Student: The target is a biotin/lipoyl-containing protein from Marinilabiliaceae.

Its sequence is: MSKDKDLVGFRVQSLEYQTKLTKKFANRQAWKEPNPLEIRSYIPGTIIDIQVEVGQVLKEGDNVLVLQAMKMLNQITMPFDAKVKEIHIKEGDRVPKNELMILLEE

The starting minibinder is: SPEERRRRFRRIIRILRKIVRLLKRIARILKKRSKGKHEFYFMMADNFFDFADEVFDRLDGGDVSDDETERMIQKIIKAIRYIIKILKIIQ

Folding the sequences together gives this model.
Amino acid sequence: MSKDKDLVGFRVQSLEYQTKLTKKFANRQAWKEPNPLEIRSYIPGTIIDIQVEVGQVLKEGDNVLVLQAMKMLNQITMPFDAKVKEIHIKEGDRVPKNELMILLEE
Amino acid sequence: SPEERRRRFRRIIRILRKIVRLLKRIARILKKRSKGKHEFYFMMADNFFDFADEVFDRLDGGDVSDDETERMIQKIIKAIRYIIKILKIIQ
């Protein structure tokens, strides 16, 4: 299949049949359970300050990083208790929306 | 019995839908009051709301075994717990 197998069969009289296959495949892709241990950017912006280190144990509300978007400094804090496993960003980085910035572990 | 188990699941799913709808209403109220603050937490909550909706859609399709239904119910309950934690931070 060269590009998109789901396009095969649009000439089938039952459009519902092919539409169901396409939705089912797309739903498997969108079926990704959110990972609460991933701190991701909610908006494109610049990393101004990284306030944590790998291996640091943090509690809900502890400061993590500052993300600048459109002249606003956005303080990101811990959503719950966790330990910093990986830091994927550096101060000065420009991040797009939904970029993994910090990976946590329990 | 399997029929009692399925009846219990349907009842639980109905309750979970009501809880998710209530939490969505609370999140909308909080978002209006925040005037653009806490966008990180609202994005996290929206991800869990979207996930719960996808699970409900799958359960509505009727292609799910009783054991998988139980696992999906637990995933929705977990999502609800995270949503509640997130909304408490915002308030």
């Amino acid at each position: 299949m060269s590009k998109d197998k789901d396009l095969v069969g649009f000439r089938v009289q039952s459009l519902e049949y092919q539409t169901k296959l396409t939705k089912k495949f797309a739903n498997r892709q969108a079926w990704k359970e959110p990972n609460p241990l991933e701190i991701r950017s909610y908006i494109p912006g610049t990393i101004i300050d990284i306030q944590v280190e790998v291996g640091q144990v943090l509690k809900e509300g502890d400061n993590v990083l500052v993300l600048q978007a459109m002249k606003m400094l956005n303080q990101i804090t811990m959503p719950f208790d966790a330990k910093v496993k990986e830091i994927h960003i550096k101060e000065g980085d420009r991040v797009p929306k939904n970029e993994l910035m910090i990976l946590l572990e329990e | 019995s399997p029929e009692e188990r399925r009846r219990r699941f349907r009842r639980i799913i109905r309750i979970l839908r009501k809880i998710v709808r209530l939490l969505k209403r609370i999140a909308r109220i909080l978002k209006k009051r925040s005037k653009g603050k806490h966008e990180f937490y609202f994005m996290m909550a929206d991800n869990f709301f979207d996930f719960a909706d996808e699970v409900f859609d799958r359960l509505d399709g009727g292609d799910v075994s009783d054991d998988e239904t139980e696992r999906m119910i637990q995933k929705i309950i977990k999502a609800i717990r995270y949503i509640i934690k997130i909304l408490k931070i915002i308030q």

Where is the site?

Tutor: The binder's second and third helices cover the target's loop from W31 to P36, the stretch from I39 to Y42, and a patch around P79 and F80. Every structure and change in binding here is computed, not measured.

Student: Binder V55 rests against target W31. Do you estimate that V55->S strengthens, weakens or preserves binding?

Tutor: Strengthens, by this estimate. Serine hydrogen-bonds to W31, which valine's side chain cannot do, and that probably explains the gain. This candidate becomes the parent sequence.

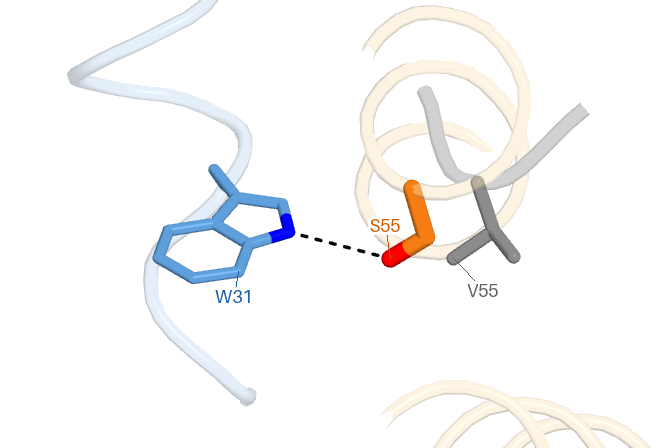
V55->S beside target W31, with the old side chain gray, the new one orange and target residues blue. These views use one predicted model apiece and draw its polar contacts as dashes; the discussion ignores those that don't recur across predictions.

Student: Binder R58 lies against target W31, near the like-charged R28. Is R58->K deleterious?

Tutor: Yes, it is predicted to be. Lysine finds no steady contact, although binder E54 gains one with target A30. Arginine's flat end may suit the tryptophan ring better. R58 stays.

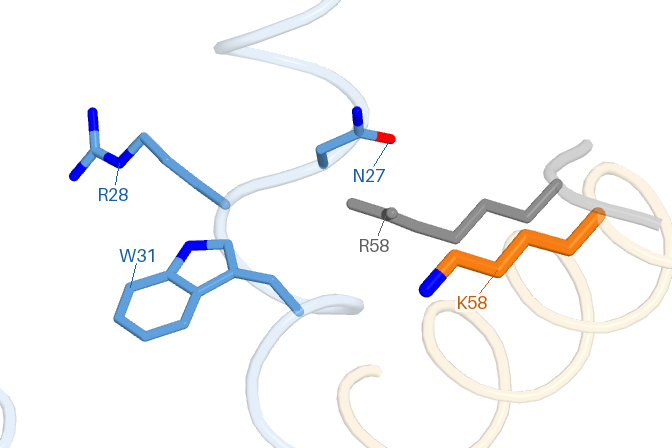
R58->K with target N27, R28 and W31.

Student: Binder S55 has that hydrogen bond to target W31. Tighter or looser binding after S55->W?

Tutor: Much looser, in the prediction. Tryptophan makes no lasting contact, and binder Y41, F51 and K78 lose interactions too. It is probably too bulky here, so we keep serine.

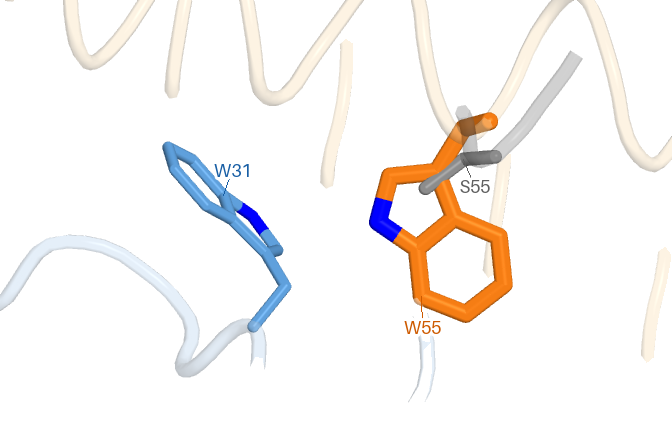
S55->W beside target W31.

Student: Binder Y82 nestles against target P36 and F80. Say we engineer in Y82->L: gain, loss or no real change?

Tutor: A large predicted loss, with no reliable placement of the binder. Leucine may be too short to span this surface.

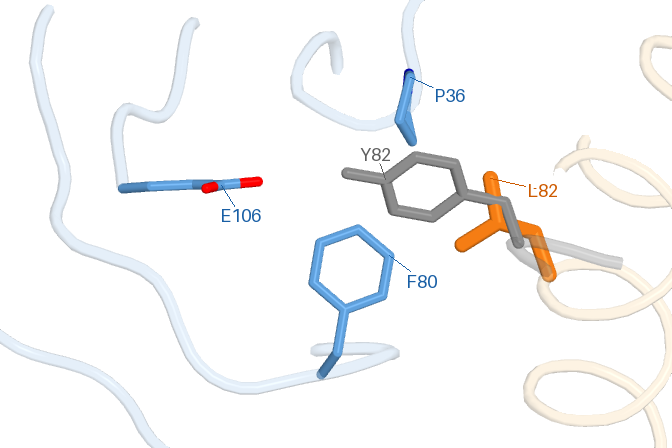
Y82->L with target P36, F80 and E106.

Student: Binder F48 covers target P34 and P36. Would F48->M make the binder worse or better?

Tutor: Far worse, computationally, and the binding arrangement becomes uncertain. Flexible methionine perhaps loses the ring's fit against the prolines without offering a strong polar bond instead.

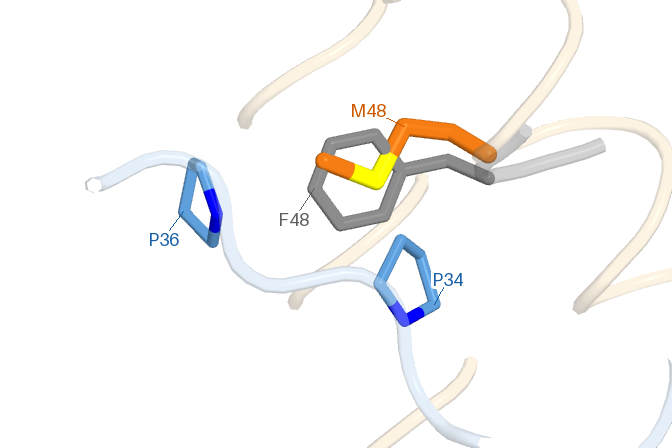
F48->M with target P34 and P36.

Student: Binder E68 grazes target W31, and Y82 still meets P36 and F80. Does combining E68->R and Y82->F sacrifice binding strength?

Tutor: Yes, predicted strength falls. R68 holds no steady contact, while F82 keeps tyrosine's partners. The missing hydroxyl or the charge reversal could be responsible, and we keep neither replacement.

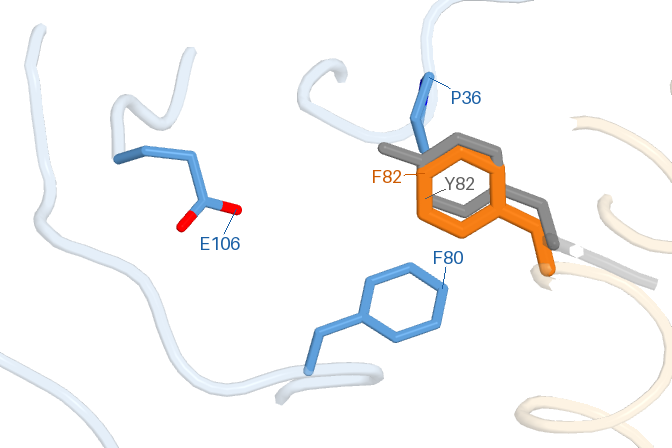
Y82->F with target P36, F80 and E106.

Student: Binder K85 leans on target F80. What is your estimate for K85->P?

Tutor: It greatly weakens binding, by this estimate, leaving no trustworthy pose. Proline lacks the backbone hydrogen that a helix needs, so it probably distorts the third helix.

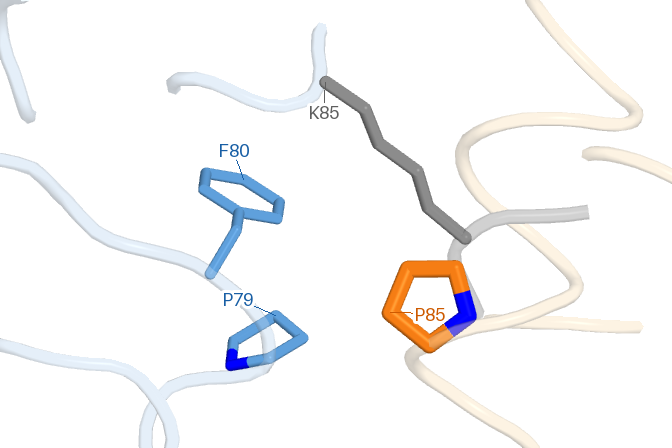
K85->P with target P79 and F80.

Student: Back to binder Y82, on target P36 and F80. Is Y82->R deleterious?

Tutor: No, it is predicted to be highly advantageous. Arginine lies along target L37 and F80 and forms a salt bridge with E106, probably because it combines a long hydrocarbon stem with a positive tip. The binder also shifts: its M44 reaches target I39, its N47 moves from P34 to P36, and its Y41 loses hydrogen bonds to the target backbone. This is now the parent sequence.

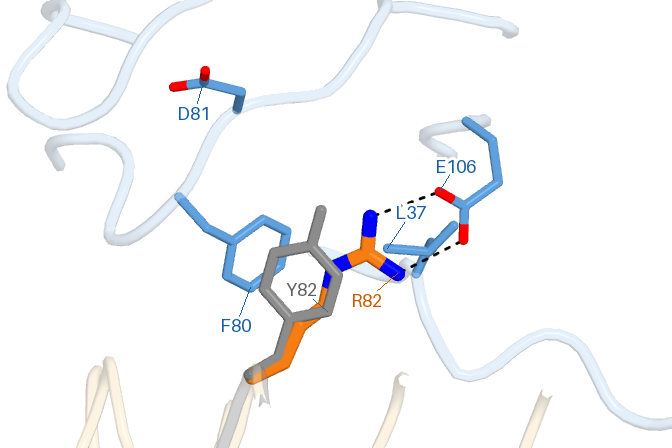
Y82->R with target L37, F80, D81 and E106, the earlier binder laid onto the candidate's pose.

Student: Binder F48 now touches target P36, L37 and F80, and R58 touches W31. Tighter or looser after F48->Q with R58->H?

Tutor: Tighter, as modelled. Q48 hydrogen-bonds to the backbone of target P36, while binder N47 loses its bond there and K85 loses a salt bridge to target E60. H58 keeps a flat group against W31. Either replacement could supply the gain, and both enter the parent sequence.

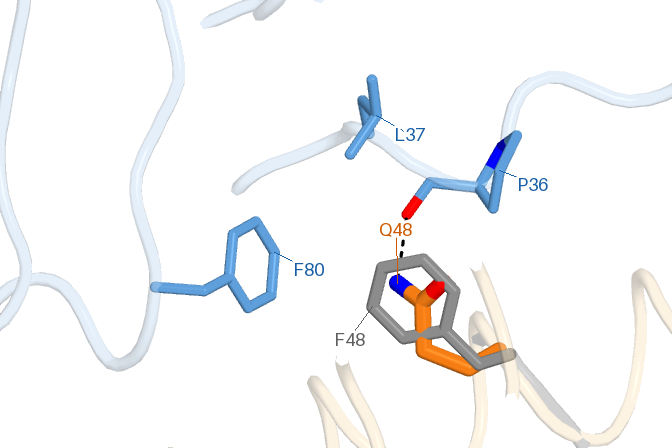
F48->Q with target P36, L37 and F80.

Student: Binder D57 brushes target K23 and N27, and R71 forms a salt bridge with E33. Gain, loss or no real change from D57->N with R71->K?

Tutor: No real change is predicted. Neither new residue holds a steady contact, but binder E68 no longer sits near the like-charged target E33, which may offset the lost bridge. The parent sequence stands.

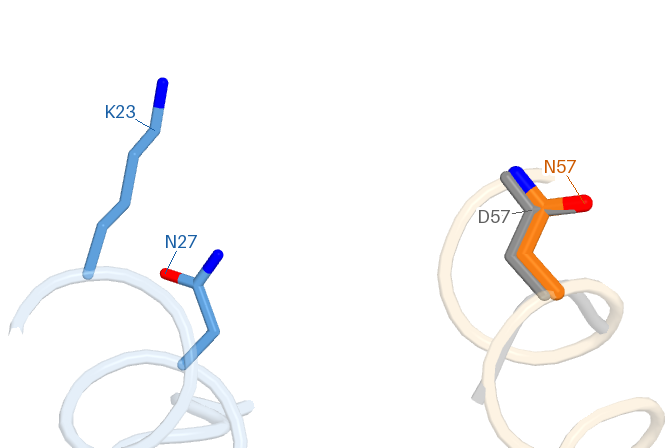
D57->N with target K23 and N27.

Student: Binder I86 sits against target P79 and F80. Would I86->T be worse or better?

Tutor: Neither, by prediction. The smaller threonine keeps P79 and gives up F80, suggesting that this contact with F80 is dispensable. I86 stays.

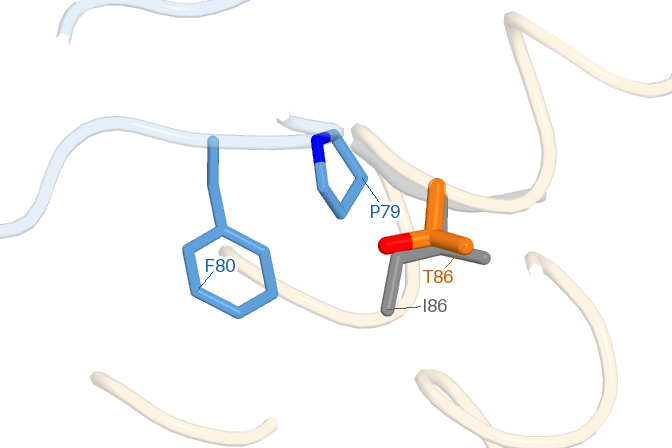
I86->T with target P79 and F80.

Student: Binder K78 forms a salt bridge with target E106. Does K78->S sacrifice strength?

Tutor: No, predicted strength is preserved. Serine hardly reaches E106, but binder R82 may satisfy that charge well enough. With nothing gained, K78 stays.

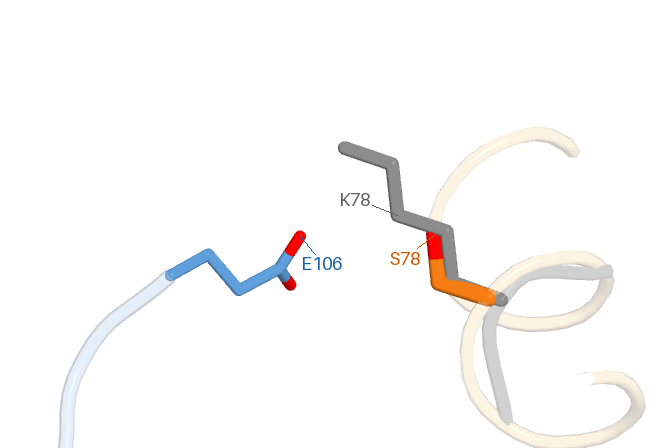
K78->S beside target E106.

Student: Binder Y41 hydrogen-bonds to target T77 and lies on P79. How would you estimate Y41->A?

Tutor: It sharply weakens binding, by this estimate. Alanine holds neither partner, so tyrosine's combination of ring and hydroxyl probably anchors this end.

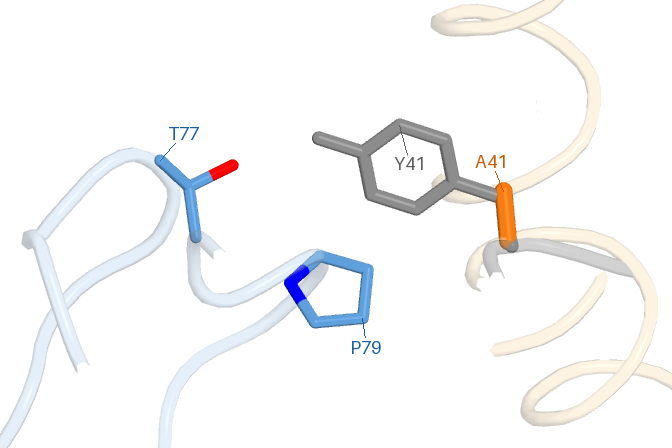
Y41->A with target T77 and P79.

Student: Binder R82 touches target L37 and F80 and pairs with E106. Is R82->I deleterious?

Tutor: Yes, severely in the prediction, which yields no dependable pose. Isoleucine is short and uncharged, and like leucine it probably cannot reach across this patch.

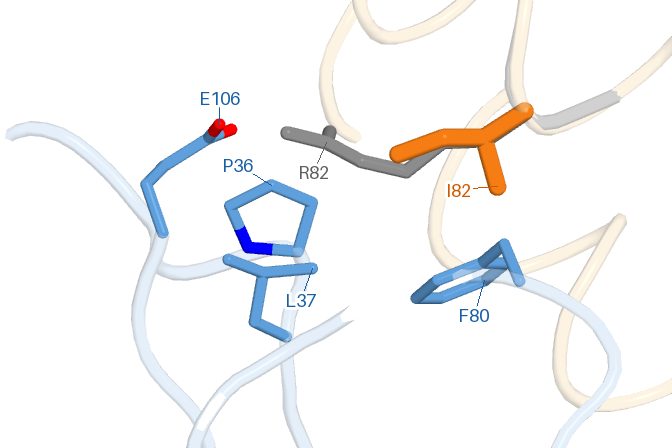
R82->I with target P36, L37, F80 and E106, the candidate laid onto the parent's pose.

Student: Binder M72 contacts target W31, and R82 has those same partners. Tighter or looser after M72->V with R82->Q?

Tutor: Far looser, as computed, with the binder's position unresolved. Valine shortens the reach toward W31 and glutamine cannot form a salt bridge, but we cannot apportion the loss.

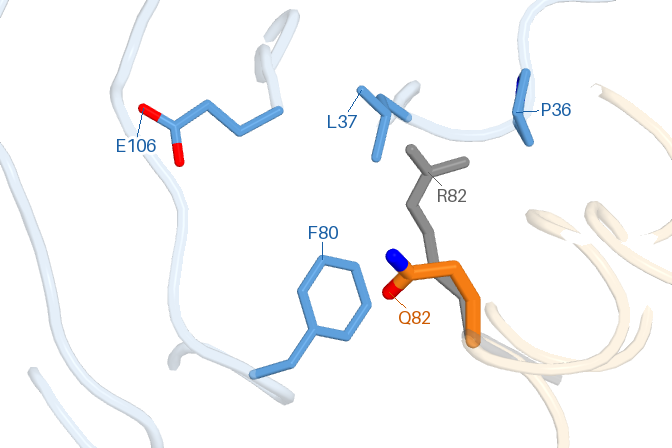
R82->Q with target P36, L37, F80 and E106.

Student: Binder F51 spans target E33, P34 and P36. Say we introduce F51->D: gain, loss or no real change?

Tutor: A large predicted loss. Aspartate retains only P36, the binder shifts, and its H58 and R71 lose target W31 and E33, respectively. A small acid probably suits neither the proline surface nor the nearby glutamate.

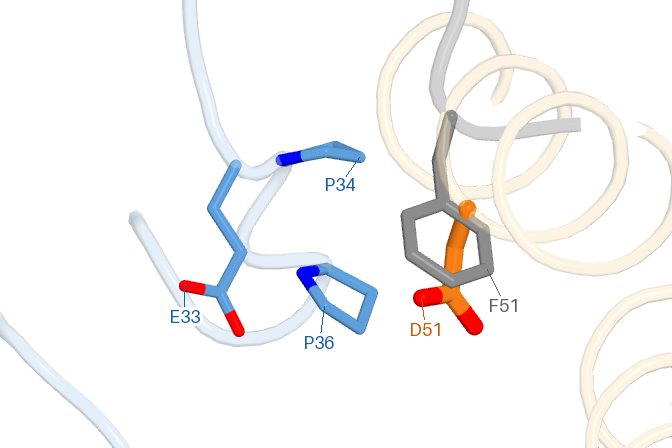
F51->D with target E33, P34 and P36.

Student: Binder D60 has no steady target contact, while I86 meets P79 and F80. Would D60->F with I86->T be worse or better?

Tutor: Neither is expected. F60 also finds no partner, and T86 again keeps only P79. Position 60 seems to lie outside the interface, and the parent sequence is unchanged.

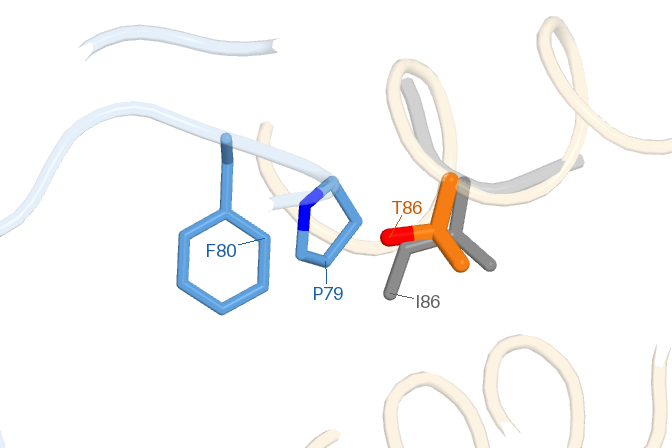
I86->T with target P79 and F80.

Student: Binder G61 makes no lasting contact with the target. Does G61->Y sacrifice strength?

Tutor: No, modelled strength is about the same. Tyrosine settles against target K20, K23, K24 and N27, and the contacts do not explain why that brings no gain. G61 stays.

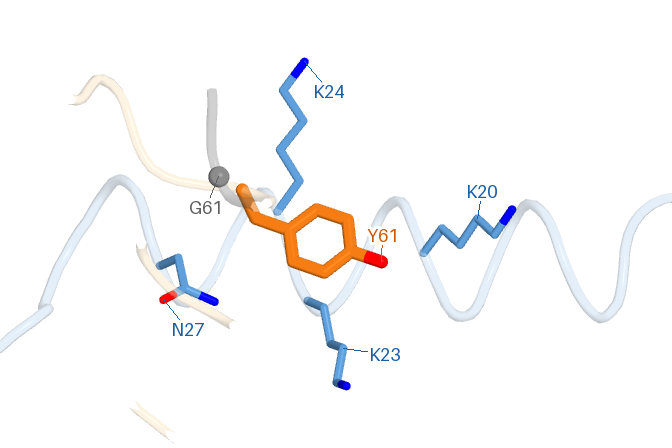
G61->Y with target K20, K23, K24 and N27.

Student: Which design comes out best overall?

Tutor: The one carrying V55->S, Y82->R, F48->Q and R58->H. It is predicted to bind far better than the start, with a confidently modelled interface.

Its sequence is: SPEERRRRFRRIIRILRKIVRLLKRIARILKKRSKGKHEFYFMMADNQFDFADESFDHLDGGDVSDDETERMIQKIIKAIRRIIKILKIIQ

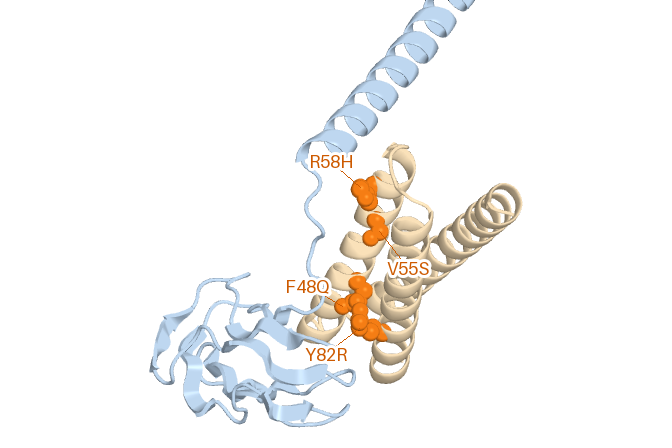
The final complex, with the target pale blue, the binder pale orange and side chains that differ from the start as orange spheres.

Student: So what does this target want from a binder?

Tutor: The predictions favor arginine at binder position 82, lying over target L37 and F80 and reaching E106. They favor tyrosine at 41 for target T77 and P79, and an aromatic ring at 51 for P34 and P36. Binder F40, M43 and M44 cover the target's I39 to Y42 stretch, though no candidate varies them.

Alongside binder R82, glutamine at 48 for the target backbone and histidine at 58 for W31 are favored as a pair. Binder position 55 seems to prefer something small, although serine's hydrogen bond is absent from the final model. Binder positions 57, 60, 61, 71, 78 and 86 tolerate the replacements tried.

In the binder, the predictions argue against short hydrophobic side chains at 82, alanine at 41, methionine at 48, an acid at 51, bulk at 55, lysine at 58 and proline at 85.